Biochemist: The target is a bacterial cupin domain-containing protein: MGEWANVVSEKNVPMRHTPWGGEIHWLTFPAVTDSPYLTSGILKIYPGQGHEPHIHQDSEEIILILEGTGIHRYILEDGAEKAFEVNPGDVLWMDRGQLHSTGNYSNGILKVFVVYTHRDIEPL

The starting nanobody, numbered sequentially along its chain, is: QVQLVESGGGLVQAGGSLRLSCAVSGRTDDVLVTGWFRQAPGKEREFVAGITRISGSTYVADSAKGRFTISRDNAKNSVYLQMDSLKPEDTALYYCAAFAAGGPFSGGLHSNFGYWGQGTQVTVSS

This is the structural model for those sequences.
């Protein structure tokens, strides 16, 4: 790469598969941009799919729902579970080390924009 | 805590229709998805259809797509499964189930249903 991109389009980056069958297009990512602090991407979760409960030890996460309906669950520090139906326009925030999951309980694609406060997030 | 009571099962001829009802009570505001599962004798329980409480988004298994419709009436805390064009292979015990906060927290979407009714029998004769 001669220069890092400041404008990145989903159609111009490769699609990758997550281990659980989702499709991700990394947008802000070391091979594309030179951000020392951020990774972002567009993730598509197909009907009946979702990420197993997990944490990101060194990163916060923001998820913006772009299309579709999902169920988001997380565990608070005191062990209490919270769960919400999430719809387009909703923004989800997860702290570092917070156990969470998002699943698609609909017949349509759940399309989201994700941002991590980490330069090179571990694979989904 | 969430309770679910099914009704509407019975005997019907192939090609016929039935409407199953599920009355949901208890902490109904904690319910995220209400759905239907079925279990034929000697087979594993399988997901049939589900509907989200807030937006009403639906998910129907491939085996039932085009023939079964799930709907809800939030004023009555009820969820319905309209089953059309019934086939003998639809014969099963049909369970209403709920995915609610405080239930199982696992990676499998259908394993998150932690509250179950007793079931209503549907028998489709040829």
């Amino acid at each position: 790469m001669g220069e890092w991109a400041n404008v990145v389009s989903e159609k111009n980056v490769p699609m990758r598969h997550t281990p659980w069958g989702g499709e991700i297009h990394w947008l802000t990512f070391p091979a594309v941009t030179d951000s020392p602090y951020l990774t972002s991407g567009i993730l598509k979760i197909y009907p009946g799919q979702g990420h197993e409960p997990h944490i990101h030890q060194d990163s916060e996460e923001i998820i913006l729902i772009l299309e579709g309906t999902g169920i988001h669950r997380y565990i608070l520090e005191d062990g209490a579970e919270k769960a919400f139906e999430v719809n387009p326009g909703d923004v989800l925030w997860m702290d570092r080390g917070q156990l969470h999951s998002t699943g698609n309980y609909s017949n349509g694609i759940l399309k989201v924009f994700v941002v991590y406060t980490h330069r090179d997030i571990e694979p989904l | 805590q969430v309770q679910l009571v099914e009704s509407g099962g019975g005997l019907v001829q192939a090609g016929g229709s039935l409407r199953l009802s599920c009355a949901v009570s208890g902490r109904t505001d904690d319910v995220l998805v209400t759905g239907w599962f079925r279990q034929a004798p000697g087979k594993e329980r399988e997901f049939v259809a589900g509907i989200t409480r807030i937006s009403g988004s639906t998910y129907v298994a491939d085996s039932a797509k085009g023939r079964f419709t799930i709907s809800r009436d939030n004023a009555k805390n009820s969820v319905y499964l309209q089953m059309d064009s019934l086939k003998p292979e639809d014969t099963a015990l049909y369970y209403c189930a709920a995915f609610a906060a405080g239930g199982p927290f696992s990676g499998g979407l259908h394993s998150n249903f932690g509250y179950w009714g007793q079931g209503t029998q549907v028998t489709v004769s040829s």

Structural biologist: All structures and outcomes here are computed predictions, and real binding may differ.

Biochemist: Round one pairs Ile54Tyr and Tyr59Ile in the binder's CDR2. What do the original residues touch?

Structural biologist: Ile54 packs against the target's Glu85 and makes a backbone hydrogen bond to it. Tyr59 lies across the target's Pro47, Gly48, Tyr105, Ser106 and Asn107. The pair scores above the start and becomes the baseline. Tyr54 keeps the same contacts, Ile59 covers only Tyr105 and Ser106, and the binder's Arg53 gains a backbone bond to Glu85. The loop may settle better, but neither mutation can take sole credit.

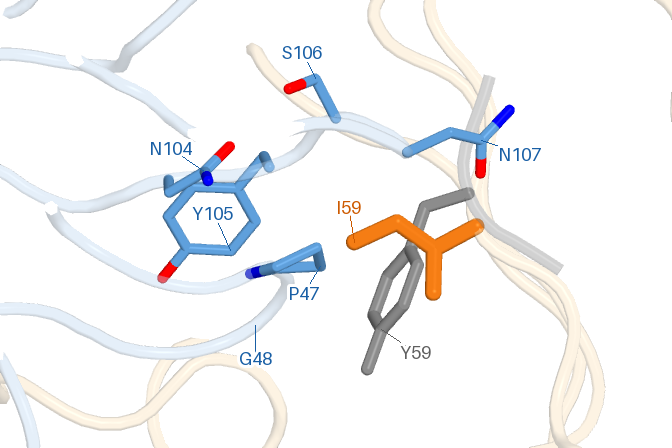
Tyr59Ile near the target's Pro47, Gly48 and Tyr105 to Asn107, with the old side chain gray, the new one orange and target residues blue. Only one of the repeated predictions is pictured each time, with dashes for its possible hydrogen bonds; the description keeps to bonds found in a majority of the models.

Biochemist: What about Leu32Val in CDR1?

Structural biologist: Leu32 rests on the target's hydrophobic Ile71, Ala83 and Phe84. Valine scores above the baseline and is carried forward. It reaches all three, while the binder's Thr52 gains packing and a hydrogen bond with Glu85. A shorter side chain probably fits this patch more easily.

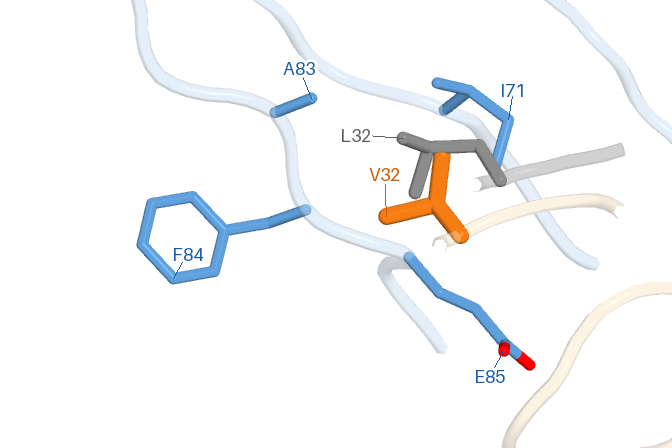
Leu32Val beside the target's Ile71, Ala83 and Phe84.

Biochemist: And Phe99Ile in CDR3?

Structural biologist: Phe99 packs against the target's Ile71 and Arg73. This mutation scores above the baseline and is kept. Ile99 only grazes Arg73, but the binder's Gly102 now forms a backbone-to-backbone bond with the target's Glu81. Removing the ring may let CDR3 sit better.

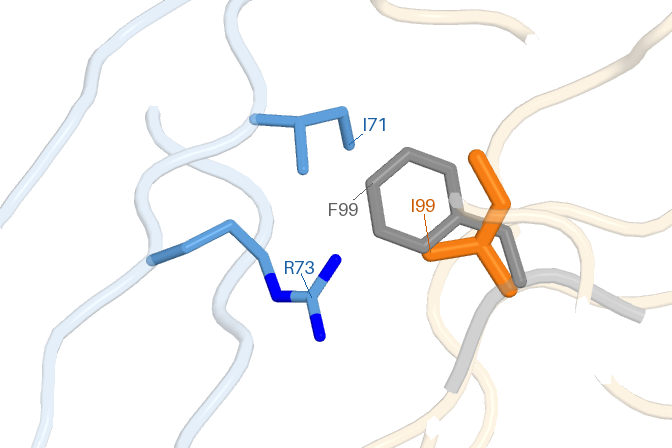
Phe99Ile with the target's Ile71 and Arg73.

Biochemist: What happens with Tyr54Leu?

Structural biologist: Tyr54 has its packing and backbone bond with the target's Glu85. Leucine scores level with the baseline, so tyrosine stays. Both contacts survive, suggesting that the aromatic ring is dispensable.

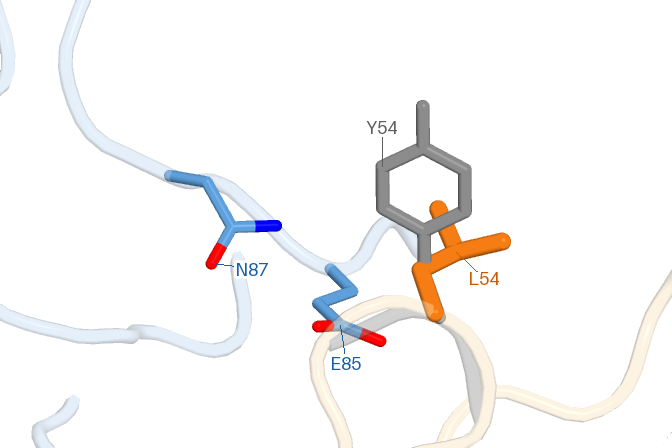
Tyr54Leu near the target's Glu85 and Asn87.

Biochemist: How does Leu109Phe in CDR3 fare?

Structural biologist: Leu109 nestles against the target's Gly48, Ile71 and Tyr105. The variant falls below the baseline and is dropped. Phenylalanine adds a backbone bond with Gly48 but loses Ile71, and CDR2 loses bonds to the target's Glu85 and Thr69. The rigid ring may be too bulky for this spot.

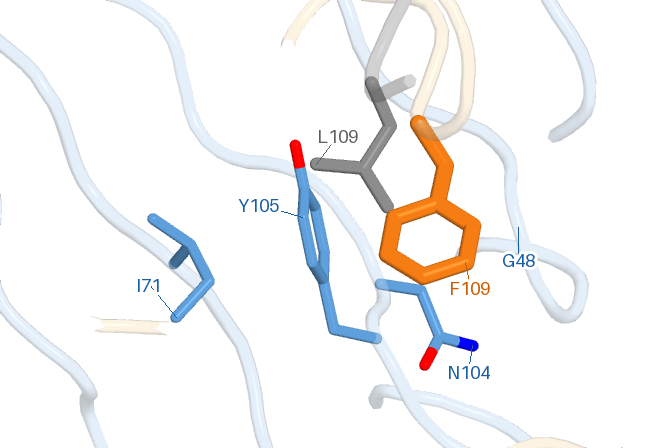
Leu109Phe among the target's Gly48, Ile71 and Tyr105.

Biochemist: Suppose Val33Ile in CDR1 comes with Gly103Ser in CDR3.

Structural biologist: Val33 touches the target's Ile71 and Tyr105, and Gly103's backbone bonds to the target's Arg73. Together they score far below the baseline, and neither is kept. Ile33 loses Ile71. Ser103 retains its bond, but neighboring Gly102 lets go of Glu81. Crowding at 33 or losing glycine's flexibility could be responsible.

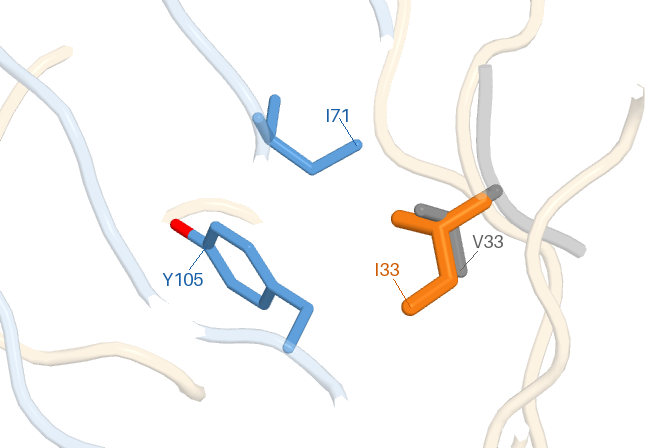
Val33Ile beside the target's Ile71 and Tyr105.

Biochemist: What does Ser57Asp do in CDR2?

Structural biologist: Ser57 packs on the target's Thr69 and hydrogen-bonds to the backbone of its Tyr105. Aspartate lands far below the baseline, so serine remains. Asp57 bonds to Thr69 and touches Ser106, but the Tyr105 bond goes, as does the binder's Ser55 bond to Thr69. A carboxylate cannot donate hydrogen bonds as a hydroxyl does, and it may be repelled by the target's Glu85.

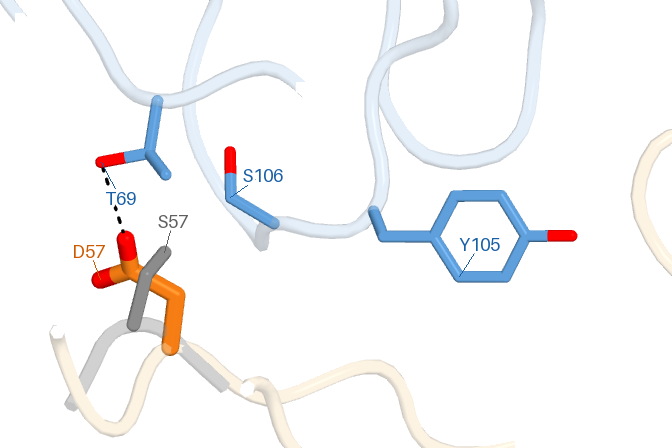
Ser57Asp with the target's Thr69, Tyr105 and Ser106.

Biochemist: And Ile51Arg, also in CDR2?

Structural biologist: Ile51 only brushes the target's Tyr105. The score is about level with the baseline, which stands. Arginine makes equally little contact, so this position probably contributes little to the interface.

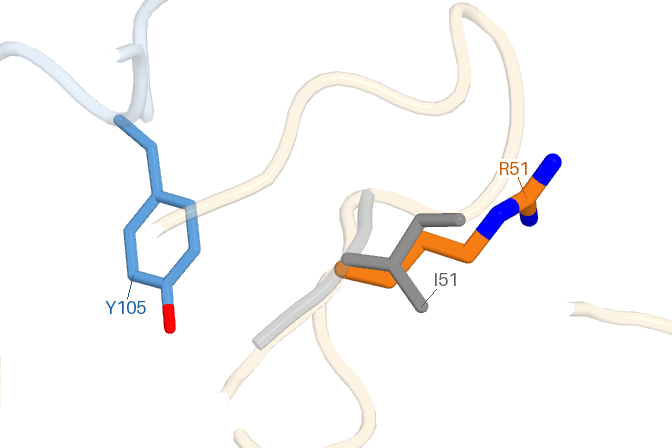
Ile51Arg near the target's Tyr105.

Biochemist: What about Thr52Ser with Thr58Val in that loop?

Structural biologist: Thr52 hydrogen-bonds to the target's Glu85 and packs against both it and Tyr105. Thr58 makes two bonds with the target's Asn107. Scoring far below the baseline, the pair is discarded. Ser52 keeps the bond but loses the packing, Val58 keeps only the backbone-to-backbone bond, and three other CDR2 bonds disappear. The missing methyl at 52, the missing hydroxyl at 58, or both may unsettle the loop.

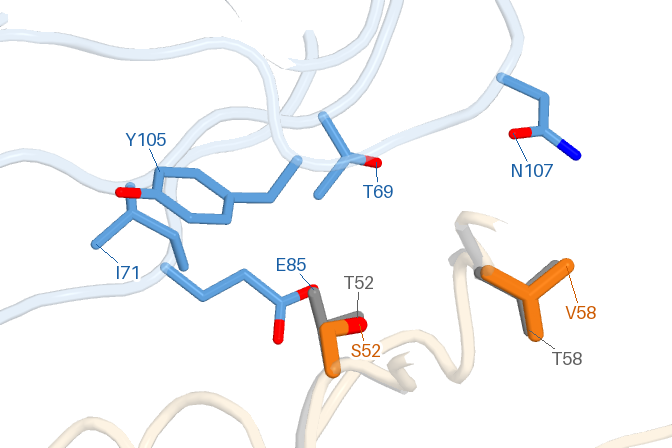
Thr52Ser and Thr58Val with the target's Glu85, Tyr105 and Asn107.

Biochemist: How about Thr52Asn alone?

Structural biologist: Again the starting point is threonine spanning the target's Glu85 and Tyr105. Asparagine scores below the baseline and is set aside. It abandons Glu85 for Thr69 and the Tyr105 backbone, both of which the binder's Ser57 loses. Threonine seems suited because it offers a hydroxyl and a packing methyl in little space.

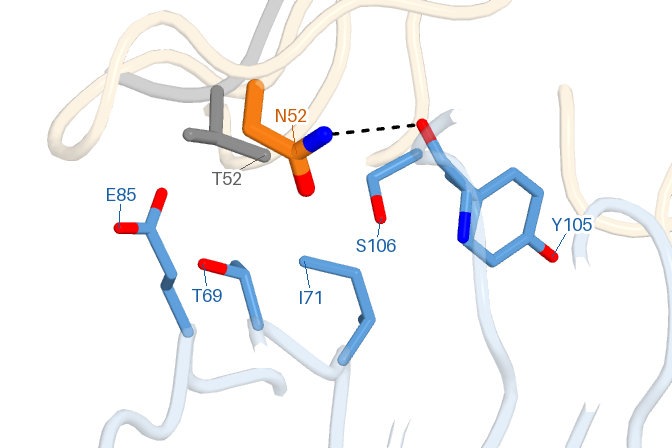
Thr52Asn among the target's Thr69, Glu85 and Tyr105.

Biochemist: What comes of Val33Phe?

Structural biologist: Val33 bridges the target's Ile71 and Tyr105. With phenylalanine the score drops far below the baseline, so valine stays. Phe33 touches only Tyr105, and CDR2 loses bonds to Glu85 and Thr69. The ring probably crowds the interface and displaces that loop.

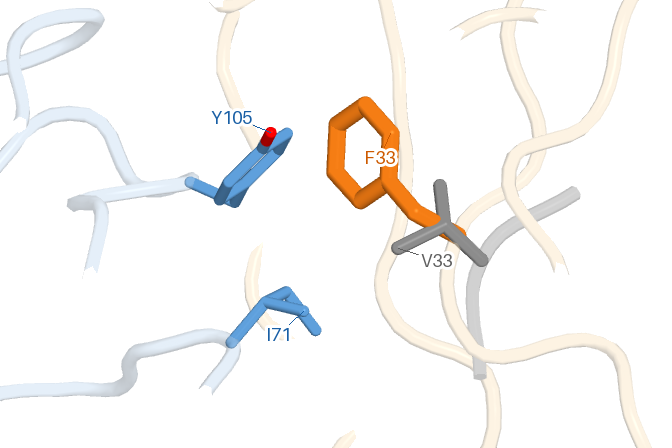
Val33Phe against the target's Ile71 and Tyr105.

Biochemist: And Val33Ile combined with Ser55Ala in CDR2?

Structural biologist: Val33 has those same two partners, while Ser55 hydrogen-bonds to the target's Thr69, Glu85 and Asn87. The combination scores below the baseline and is not adopted. Ile33 holds both contacts this time, but Ala55 retains just a backbone bond to Glu85. Losing the hydroxyl is a plausible cost, though isoleucine may contribute.

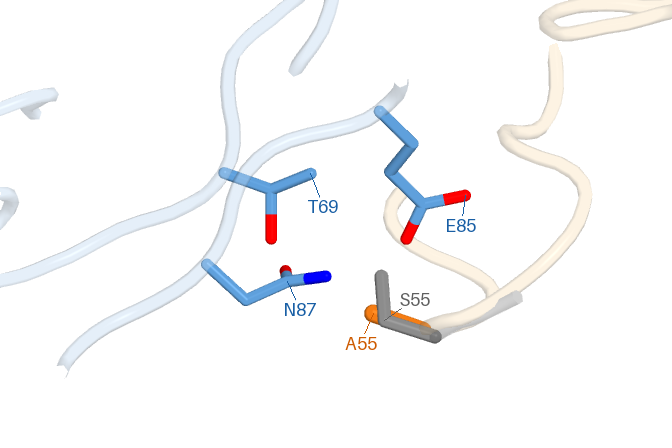
Ser55Ala beside the target's Thr69, Glu85 and Asn87.

Biochemist: What about Gly107Arg in CDR3?

Structural biologist: The binder's Gly107 hardly meets the target's Glu52 and Pro53. Arginine comes in below the baseline, and glycine is retained. Arg107 packs on Glu52 with no salt bridge apparent. The contacts don't explain the decline, though the loop may need glycine's flexibility.

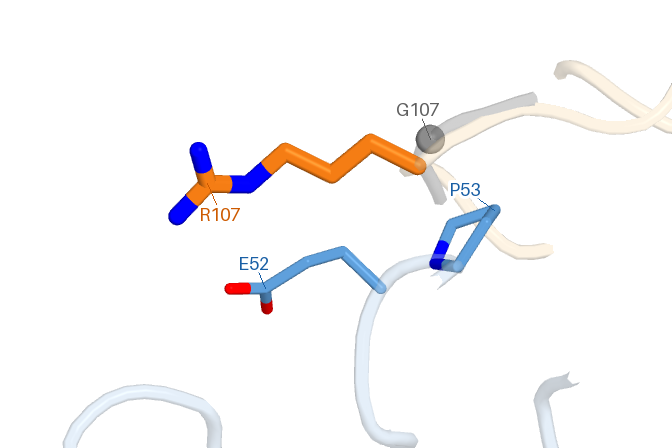
Gly107Arg near the target's Glu52 and Pro53.

Biochemist: How does Ile59Tyr do alongside Gly103Ser?

Structural biologist: Ile59 packs on the target's Tyr105 and Ser106, and Gly103 has its backbone bond to Arg73. This pair scores below the baseline, which is unchanged. Tyr59 regains its broad footprint and Ser103 keeps the bond, but the binder's Ser57 and Thr58 each lose a hydrogen bond. Tyrosine may shift CDR2, although serine's share cannot be separated.

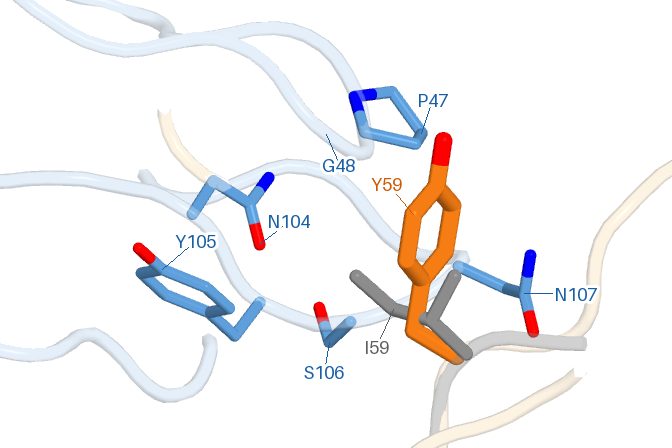
Ile59Tyr with the target's Pro47, Gly48 and Tyr105 to Asn107.

Biochemist: And Tyr54Lys?

Structural biologist: Tyr54 leans on the target's Glu85 and bonds to it through the backbone. Lysine scores on a par with the baseline, so tyrosine stays. The contacts are the same, and the positive charge brings no evident benefit. The backbone probably matters most here.

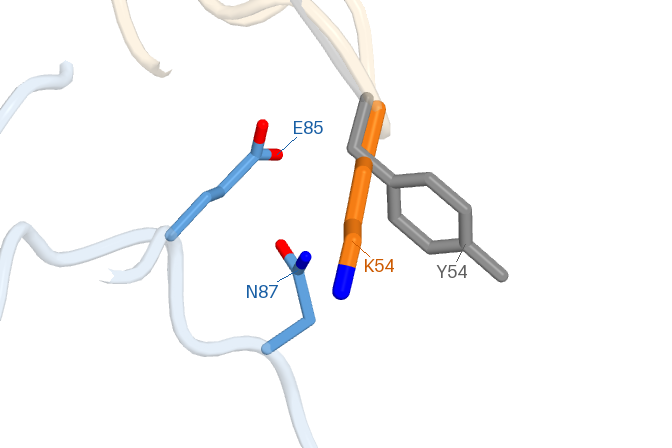
Tyr54Lys near the target's Glu85 and Asn87.

Biochemist: Which design is best overall?

Structural biologist: The one carrying Leu32Val, Ile54Tyr, Tyr59Ile and Phe99Ile. It scores far above the start, with a moderately confident predicted interface. Its sequence is: QVQLVESGGGLVQAGGSLRLSCAVSGRTDDVVVTGWFRQAPGKEREFVAGITRYSGSTIVADSAKGRFTISRDNAKNSVYLQMDSLKPEDTALYYCAAIAAGGPFSGGLHSNFGYWGQGTQVTVSS

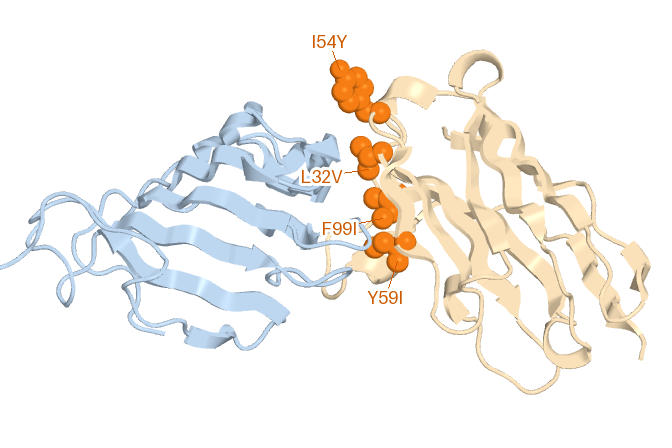
The final complex, with the target pale blue, the binder pale orange and side chains that differ from the start as orange spheres.

Biochemist: So what does this target want from a binder?

Structural biologist: The predictions favor compact aliphatic side chains around the target's Ile71 and Tyr105: valine at binder positions 32 and 33, and leucine at 109. They also favor isoleucine at 99 and, less certainly, at 59. In CDR2 they favor small hydroxyl-bearing residues, with Thr52, Ser55, Ser57 and Thr58 facing the target's Thr69, Glu85, Asn87, Tyr105 and Asn107, though only 52 and 57 are changed in isolation.

The binder's CDR3 grips the target's Glu81 and Arg73 through the backbone of 102 to 104, with Asn112 also bonding to Arg73. The binder's Phe105, never varied, packs broadly around the target's Ile75, Leu99 and His100. Positions 51 and 54 look tolerant. The predictions argue against phenylalanine at 33, 99 or 109, aspartate at 57, asparagine at 52 and arginine at 107, and suggest caution about replacing Gly103.